The target was a YolD-like family protein from Niallia, or possibly one domain of it.

Target sequence: MRSLELDEDKWNDIDVLIHEAMEYNQLLKYSLYNNGYINTLIGRTVYIDYLNNQLRIQDEKDYIHYVSFRKLVDVERA

The starting design was a minibinder of 67 residues: RRALAERAERLLRRLRRERLPYEEVVREVRREFEPEVRVRARELPGGRAAVTLLDDEGRKLMHSPLQ

Modelled complex:
């Protein structure tokens, strides 16, 4: 499923949600596409890199995950 | 592009370490990137800064809150 890459409106809604969550340092639930499966990551975005199309997400164990925009299926409040 | 990303990371790391107030953070970021890169900033709760870098067409390049 590639709705995020094909739906600019949904990406803009996700971008707004991420910006809001970064503002208040809130945890989000990220649905990520990997090899035919959707996995969940709980964390907070600490940096958005629009040049490399990549989020840096710090999980609850403080590990940093580098997540490509193209793998991001959905984002919602945790 | 690569050089811009490296410059941004280096500056933001320094600004976080120095814990500067909002106005000084904004001044430092503008000094580093303007006029070639547009800078937008907003003050966040707790005196933090949210910084967005944009190209000359208004497309976002980077967004980061700073402590």
């Amino acid at each position: 499923m590639r709705s995020l890459e094909l739906d600019e409106d949904k990406w803009n809604d996700i971008d707004v949600l991420i910006h809001e969550a970064m503002e208040y340092n809130q945890l989000l639930k990220y649905s990520l596409y990997n090899n035919g499966y959707i996995n969940t990551l709980i964390g907070r975005t600490v940096y958005i890199d629009y040049l490399n199309n990549q989020l840096r997400i710090q999980d609850e164990k403080d590990y940093i995950h580098y997540v490509s925009f193209r793998k991001l299926v959905d984002v919602e409040r945790a | 592009r690569r050089a811009l990303a490296e410059r941004a990371e280096r500056l933001l790391r320094r600004l976080r370490r120095e814990r500067l107030p909002y106005e000084e953070v904004v001044r430092e970021v503008r000094r580093e990137f303007e006029p070639e890169v547009r800078v937008r900033a907003r003050e966040l709760p707790g005196g933090r800064a949210a910084v967005t870098l944009l190209d000359d067409e208004g497309r976002k390049l980077m967004h980061s809150p700073l402590q």

The site on the target took in helix residues His19, Met22, Glu23 and Tyr24, strand residues Val46 to Asp49, Arg56 and Tyr66, and loop residues Asn25 and Tyr50 to Asn52. All structures and binding outcomes here were predictions, with no affinity measurements behind them. Each mutant was built on the current lead, the best design up to that point, and compared with it. Swaps always refer to binder residues.

The first mutant was His63 to Arg, in the binder's third strand. The starting design could not be placed on the target with confidence, so His63 had no contacts to assign. Relative to that design, the mutant was predicted to bind worse. Its placement was just as uncertain, which left no contacts to explain the drop, and His63 stayed.

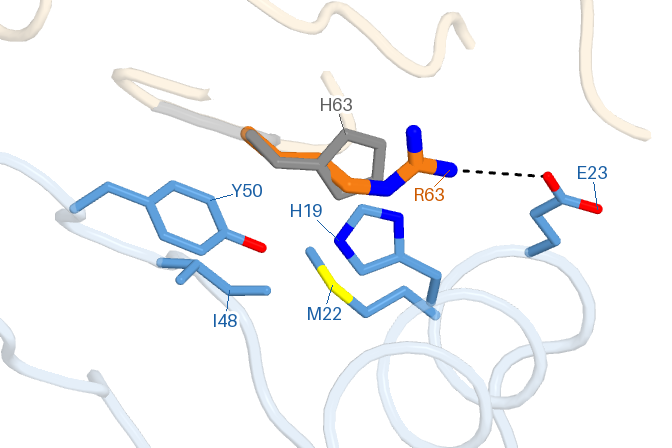
His63 to Arg, with the old side chain in gray, the new one in orange, and target residues His19, Met22, Glu23, Ile48 and Tyr50 in blue. Throughout, dashed lines are the polar contacts of just the one model drawn; the description keeps to bonds found in a majority of the models.

Arg1 to His changed the binder's N-terminal residue, which likewise had no reliable contacts. In the prediction, this variant looked like neither a better nor a worse binder than the current lead. His1 lay against the target's Leu51, but a contact from a probably mobile chain end seemed to be worth little. The swap was dropped.

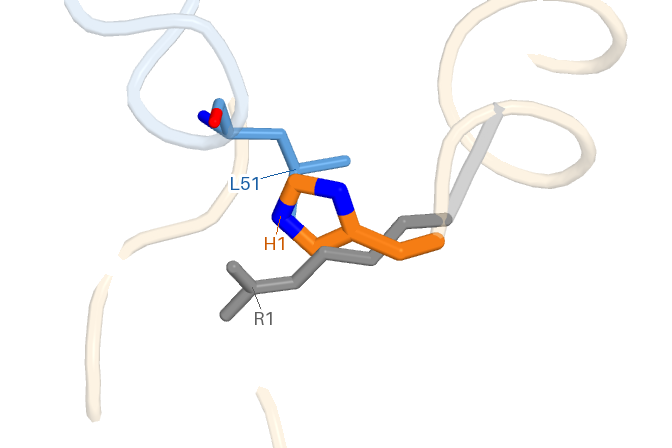
Arg1 to His, shown with the target's Leu51.

Leu44 to Phe came next, in the first strand, where the leucine's partners were also unknown. The predicted effect on binding was favorable. Phe44 rested against the target's Glu23, and its broad ring may have covered the nonpolar stem of that side chain better than leucine could. This mutant became the current lead.

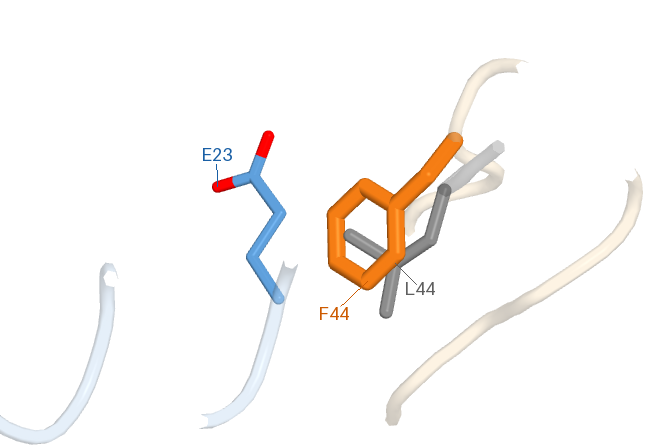
Leu44 to Phe, shown with the target's Glu23.

Lys60 to Ile altered the loop before the third strand. The lysine formed a salt bridge with the target's Asp15 and leaned on His19 and Tyr50. With the swap, computed binding came out far weaker than for the current lead, and the complex no longer had a trustworthy arrangement. Losing the charge may have contributed, or a side chain branched close to the backbone may have suited the loop poorly. Lys60 was kept.

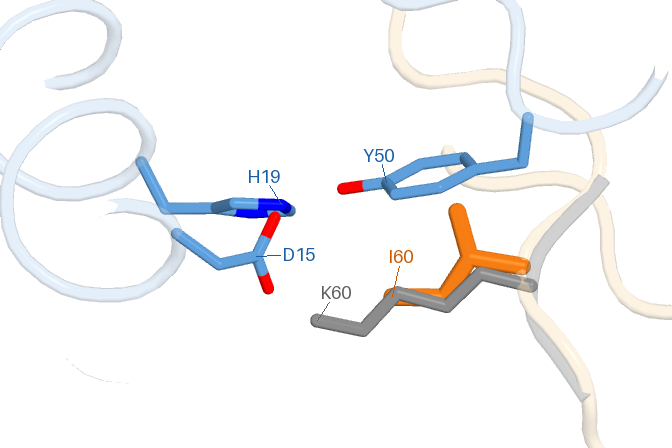
Lys60 to Ile, with the variant laid onto the earlier design's pose beside target residues Asp15, His19 and Tyr50.

One mutant combined Leu4 to Met and Arg13 to Thr, both in the first helix. Leu4 touched the target's Leu51, while Arg13 had no persistent partner. The modelled interaction with the target was essentially unaffected. Neither new residue held a steady contact, which suggested that the Leu4 contact was dispensable, although the swaps were not tested separately. Neither was carried forward.

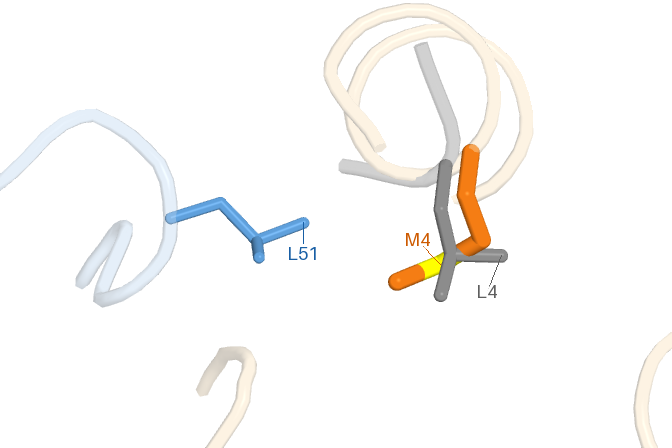
Leu4 to Met, shown with the target's Leu51.

Glu9 to Asp shortened an acidic side chain in the same helix. The glutamate lay against the target's Tyr47 and formed a salt bridge with Arg56. Relative to the current lead, the swap strengthened the predicted association. Asp9 kept the salt bridge but not the packing on Tyr47, and the binder's Lys60 came away from His19. A shorter, less flexible acid may have paired with the arginine at a lower cost in freedom of movement. Asp9 was adopted.

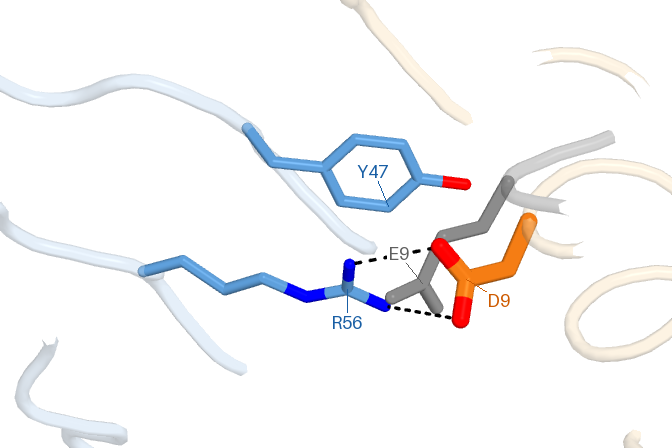
Glu9 to Asp, shown with target residues Tyr47 and Arg56.

Pro65 to Val fell in the third strand, where the proline sat against the target's Met22 and Val46. The model indicated that this mutant probably bound better than the current lead. Val65 stayed against Met22, the binder's Ser64 gained a hydrogen bond to the backbone of Val46, and Asp9 gained a backbone hydrogen bond to Tyr47. Valine favors strands and has the backbone NH that proline lacks, so it plausibly helped this strand pair with the target's. The swap was kept.

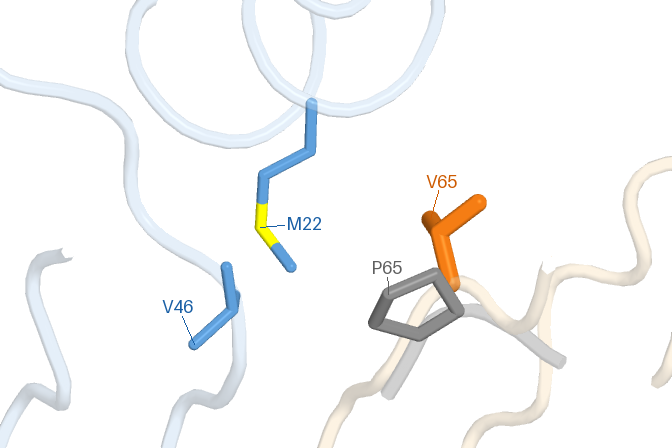
Pro65 to Val, shown with target residues Met22 and Val46.

Ala8 to Tyr and Arg13 to Phe together put aromatic rings on the first helix. Ala8 only grazed the target's Tyr47, and Arg13 by now hydrogen-bonded to Tyr66 while sitting near the like-charged Arg56. The modelled variant looked like a worse binder than the current lead. Tyr8 packed against Tyr47, and Phe13 found no lasting partner. The binder's Lys60 gained a hydrogen bond to Tyr50, and its Met62 reached Asp49 and Leu51. However, Ala5 left Leu51, and the hydrogen bonds from Asp9 to Tyr47 and from Ser64 to Val46 disappeared. The added bulk may have shifted the binder, but neither swap could be blamed alone. Both were discarded.

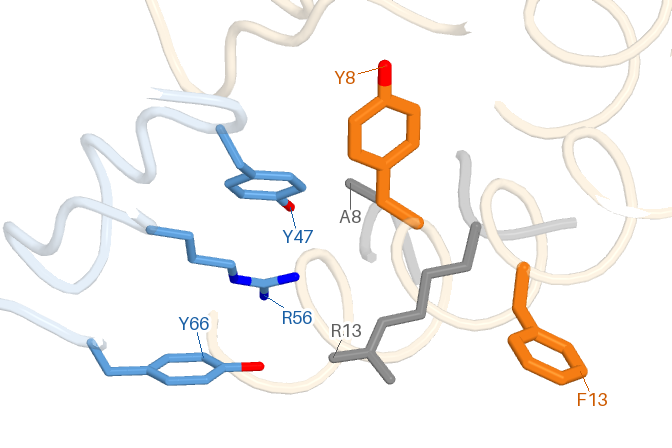
Arg13 to Phe and Ala8 to Tyr, shown with target residues Tyr47, Arg56 and Tyr66.

Leu4 to Ile changed the shape of a side chain that touched the target's Leu51. The computed effect on binding was neutral. Ile4 maintained that contact, while the binder's Asp9 lost its hydrogen bond to Tyr47, Leu12 came off Tyr47, and Arg13 let go of Tyr66. As with methionine, position 4 appeared tolerant, and those other losses seemed to cost little here. Leu4 remained.

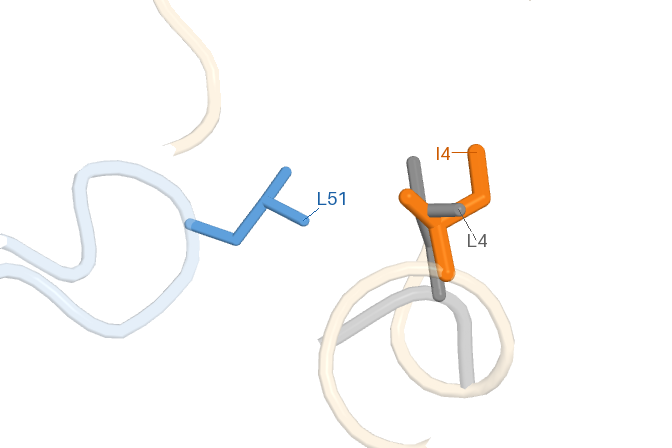
Leu4 to Ile, shown with the target's Leu51.

Asp9 to Glu restored the longer acid. The aspartate had a backbone hydrogen bond to the target's Tyr47, and both packed and formed a salt bridge with Arg56. With glutamate, predicted binding came out weaker than for the current lead. Glu9 held on to Arg56, but the bond to Tyr47 went, as did those from Arg13 to Tyr66 and from Ser64 to Val46. This agreed with the earlier comparison and suggested that reach mattered as well as charge. Asp9 stayed.

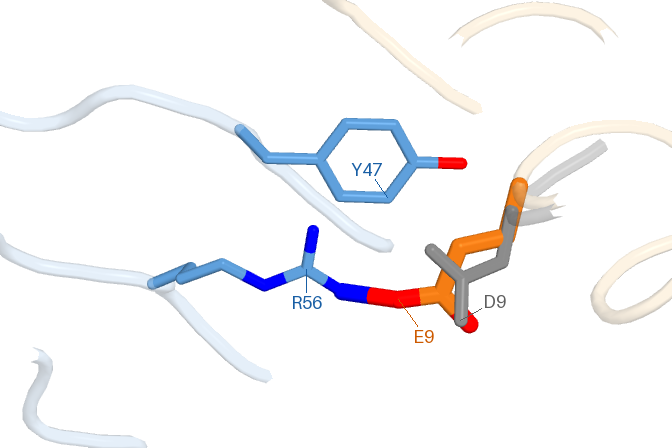
Asp9 to Glu, shown with target residues Tyr47 and Arg56.

Lys60 to His replaced the loop lysine, which formed a salt bridge with the target's Asp15 and lay against Tyr50. The predicted interaction was largely unaffected. His60 kept the Tyr50 contact without the salt bridge, and the binder's Asp9 lost its hydrogen bond to Tyr47. The charge therefore seemed inessential, making shape a likelier cause of the trouble with isoleucine. The current lead did not change.

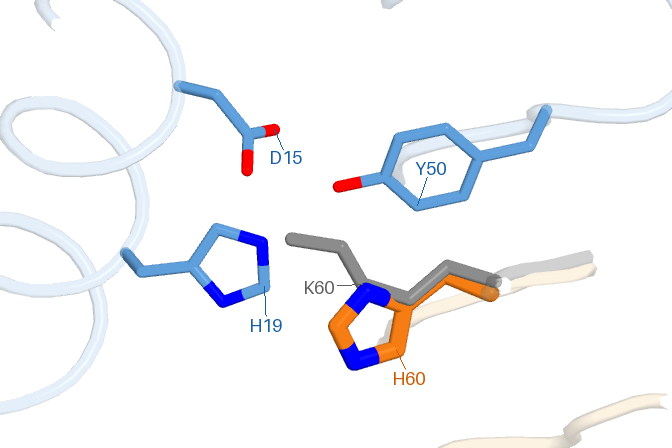
Lys60 to His, shown with target residues Asp15, His19 and Tyr50.

Arg13 to Glu reversed the charge of a residue that hydrogen-bonded to the target's Tyr66 and sat close to Arg56. Relative to the current lead, this did not appreciably alter the modelled association. Glu13 made no stable contact, even with Arg56. Relief from repulsion may have offset the lost hydrogen bond, or, as the threonine mutant also hinted, the position simply mattered little. Arg13 was retained.

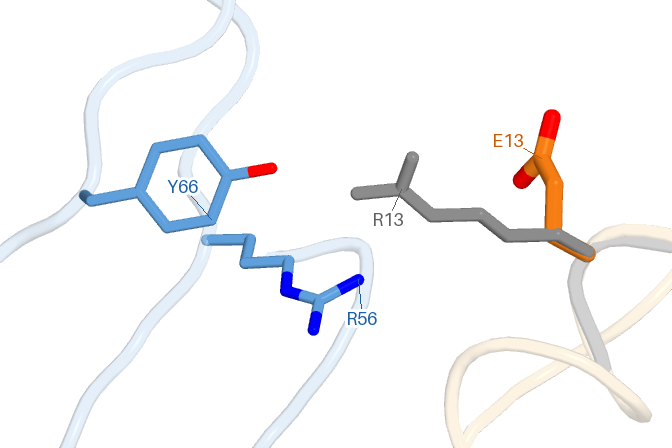
Arg13 to Glu, shown with target residues Arg56 and Tyr66.

Ala5 to Lys put a long, charged side chain where a methyl group had met the target's Leu51. The prediction was that this mutant probably bound far worse than the current lead. Lys5 lay against Asn52 instead and brought its positive charge near Arg56. The binder's Asp9 lost its hydrogen bond to Tyr47, and Arg13 moved away from Arg56 and Tyr66. Crowding and repulsion together may have displaced the helix. Ala5 was kept.

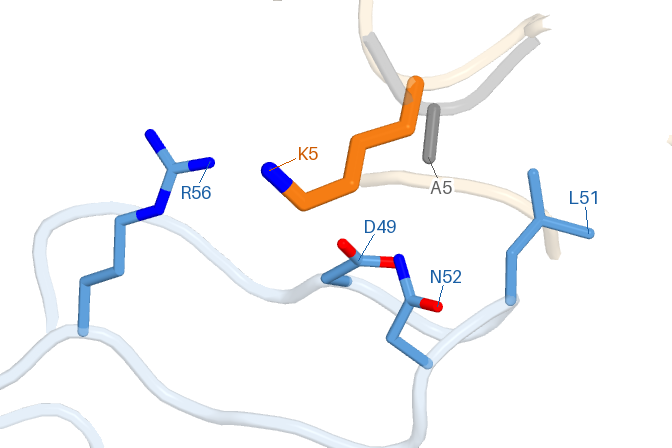
Ala5 to Lys, shown with target residues Asp49, Leu51, Asn52 and Arg56.

Leu12 to Met was paired with Lys60 to Pro. Leu12, in the first helix, rested on the target's Tyr47, while Lys60 engaged Asp15 and Tyr50. The computed variant looked like a far better binder than the current lead. Met12 still met Tyr47, and Pro60 lay against Tyr50 with no salt bridge, so the contacts did not explain the size of the gain. Proline may have stiffened the loop, and flexible methionine may have fitted the tyrosine ring better, but their contributions could not be separated. Both entered the current lead.

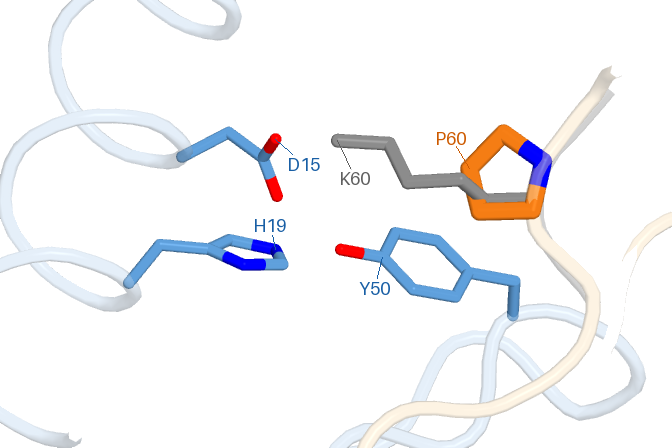
Lys60 to Pro, shown with target residues Asp15, His19 and Tyr50.

Phe44 to Lys exchanged the ring lying on the target's Glu23 for a positive side chain. The predicted effect on binding was unfavorable. Lys44 packed against Glu23 and formed a salt bridge with it, but the binder's Arg48 lost its hydrogen bond to the backbone of Met22. Since phenylalanine had also outdone leucine, a broad ring seemed more useful here than either an aliphatic chain or a charge pair. Phe44 stayed.

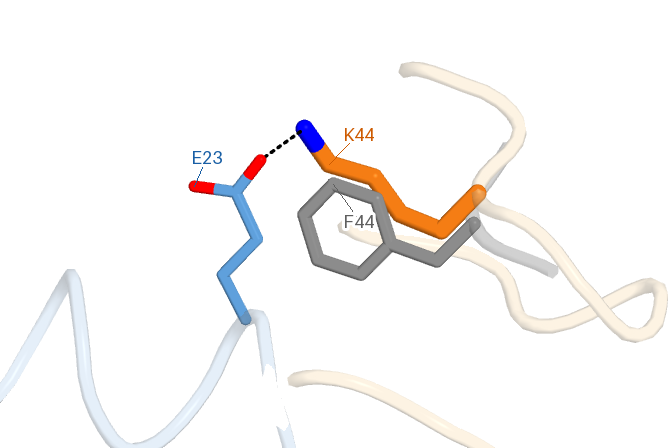
Phe44 to Lys, shown with the target's Glu23.

Val26 to Ala trimmed a residue in the second helix that had no regular contact with the target. With this swap, modelled binding came out stronger than for the current lead. Ala26 did not engage the target either, but the binder's Phe44 gained contact with Met22, Pro45 with Tyr24, and Arg48 with Asn25. The effect was presumably indirect: alanine suits helices better than valine, and its smaller size may have let the binder settle differently. The swap was kept.

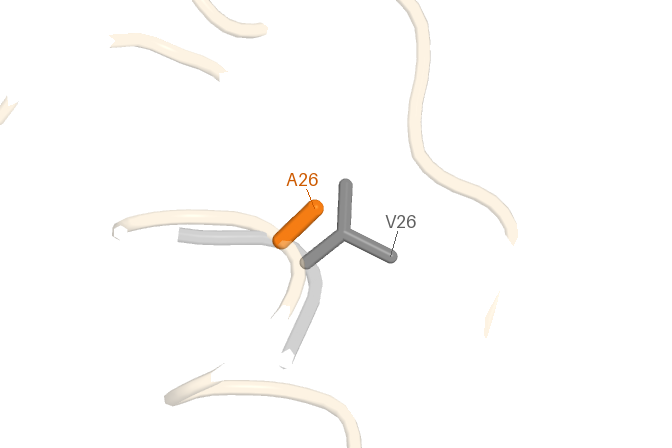
Val26 to Ala, with no target residue close enough to be drawn.

That mutant was the best design overall, carrying Glu9 to Asp, Leu12 to Met, Val26 to Ala, Leu44 to Phe, Lys60 to Pro and Pro65 to Val. It was predicted to bind far better than the starting design, and its interface was modelled with confidence.

Final sequence: RRALAERADRLMRRLRRERLPYEEVAREVRREFEPEVRVRAREFPGGRAAVTLLDDEGRPLMHSVLQ

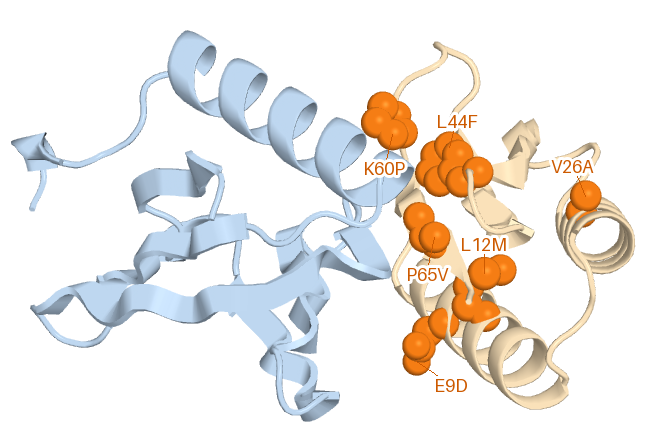
The whole final complex, with the target in pale blue, the binder in pale orange, and side chains that differ from the start as orange spheres.

Taken together, the predictions favored a binder whose third strand paired with the target's backbone, through Leu61 with Tyr50 and Leu51, His63 with Ile48, and Val65 with Val46. Along that strand, they preferred valine to proline at 65 and histidine to arginine at 63, where His63 ended up against the target's His19, Met22 and Ile48. On the first helix, they favored a small residue at 5 against Leu51 and a short acid at 9 for Arg56. Methionine at 12 against Tyr47 and proline at 60 against Tyr50 were favored as a pair. The target's patch from Met22 to Asn25 suited an aromatic ring at binder position 44, supported by Pro45 and Arg48, with alanine at 26 away from the interface. Binder positions 1, 4 and 13 looked comparatively tolerant. The swaps to avoid were lysine at 5 or 44, isoleucine at 60, glutamate at 9, and the combination of aromatic rings at 8 and 13. A salt bridge alone was a poor guide to predicted binding, and fit appeared to count for more.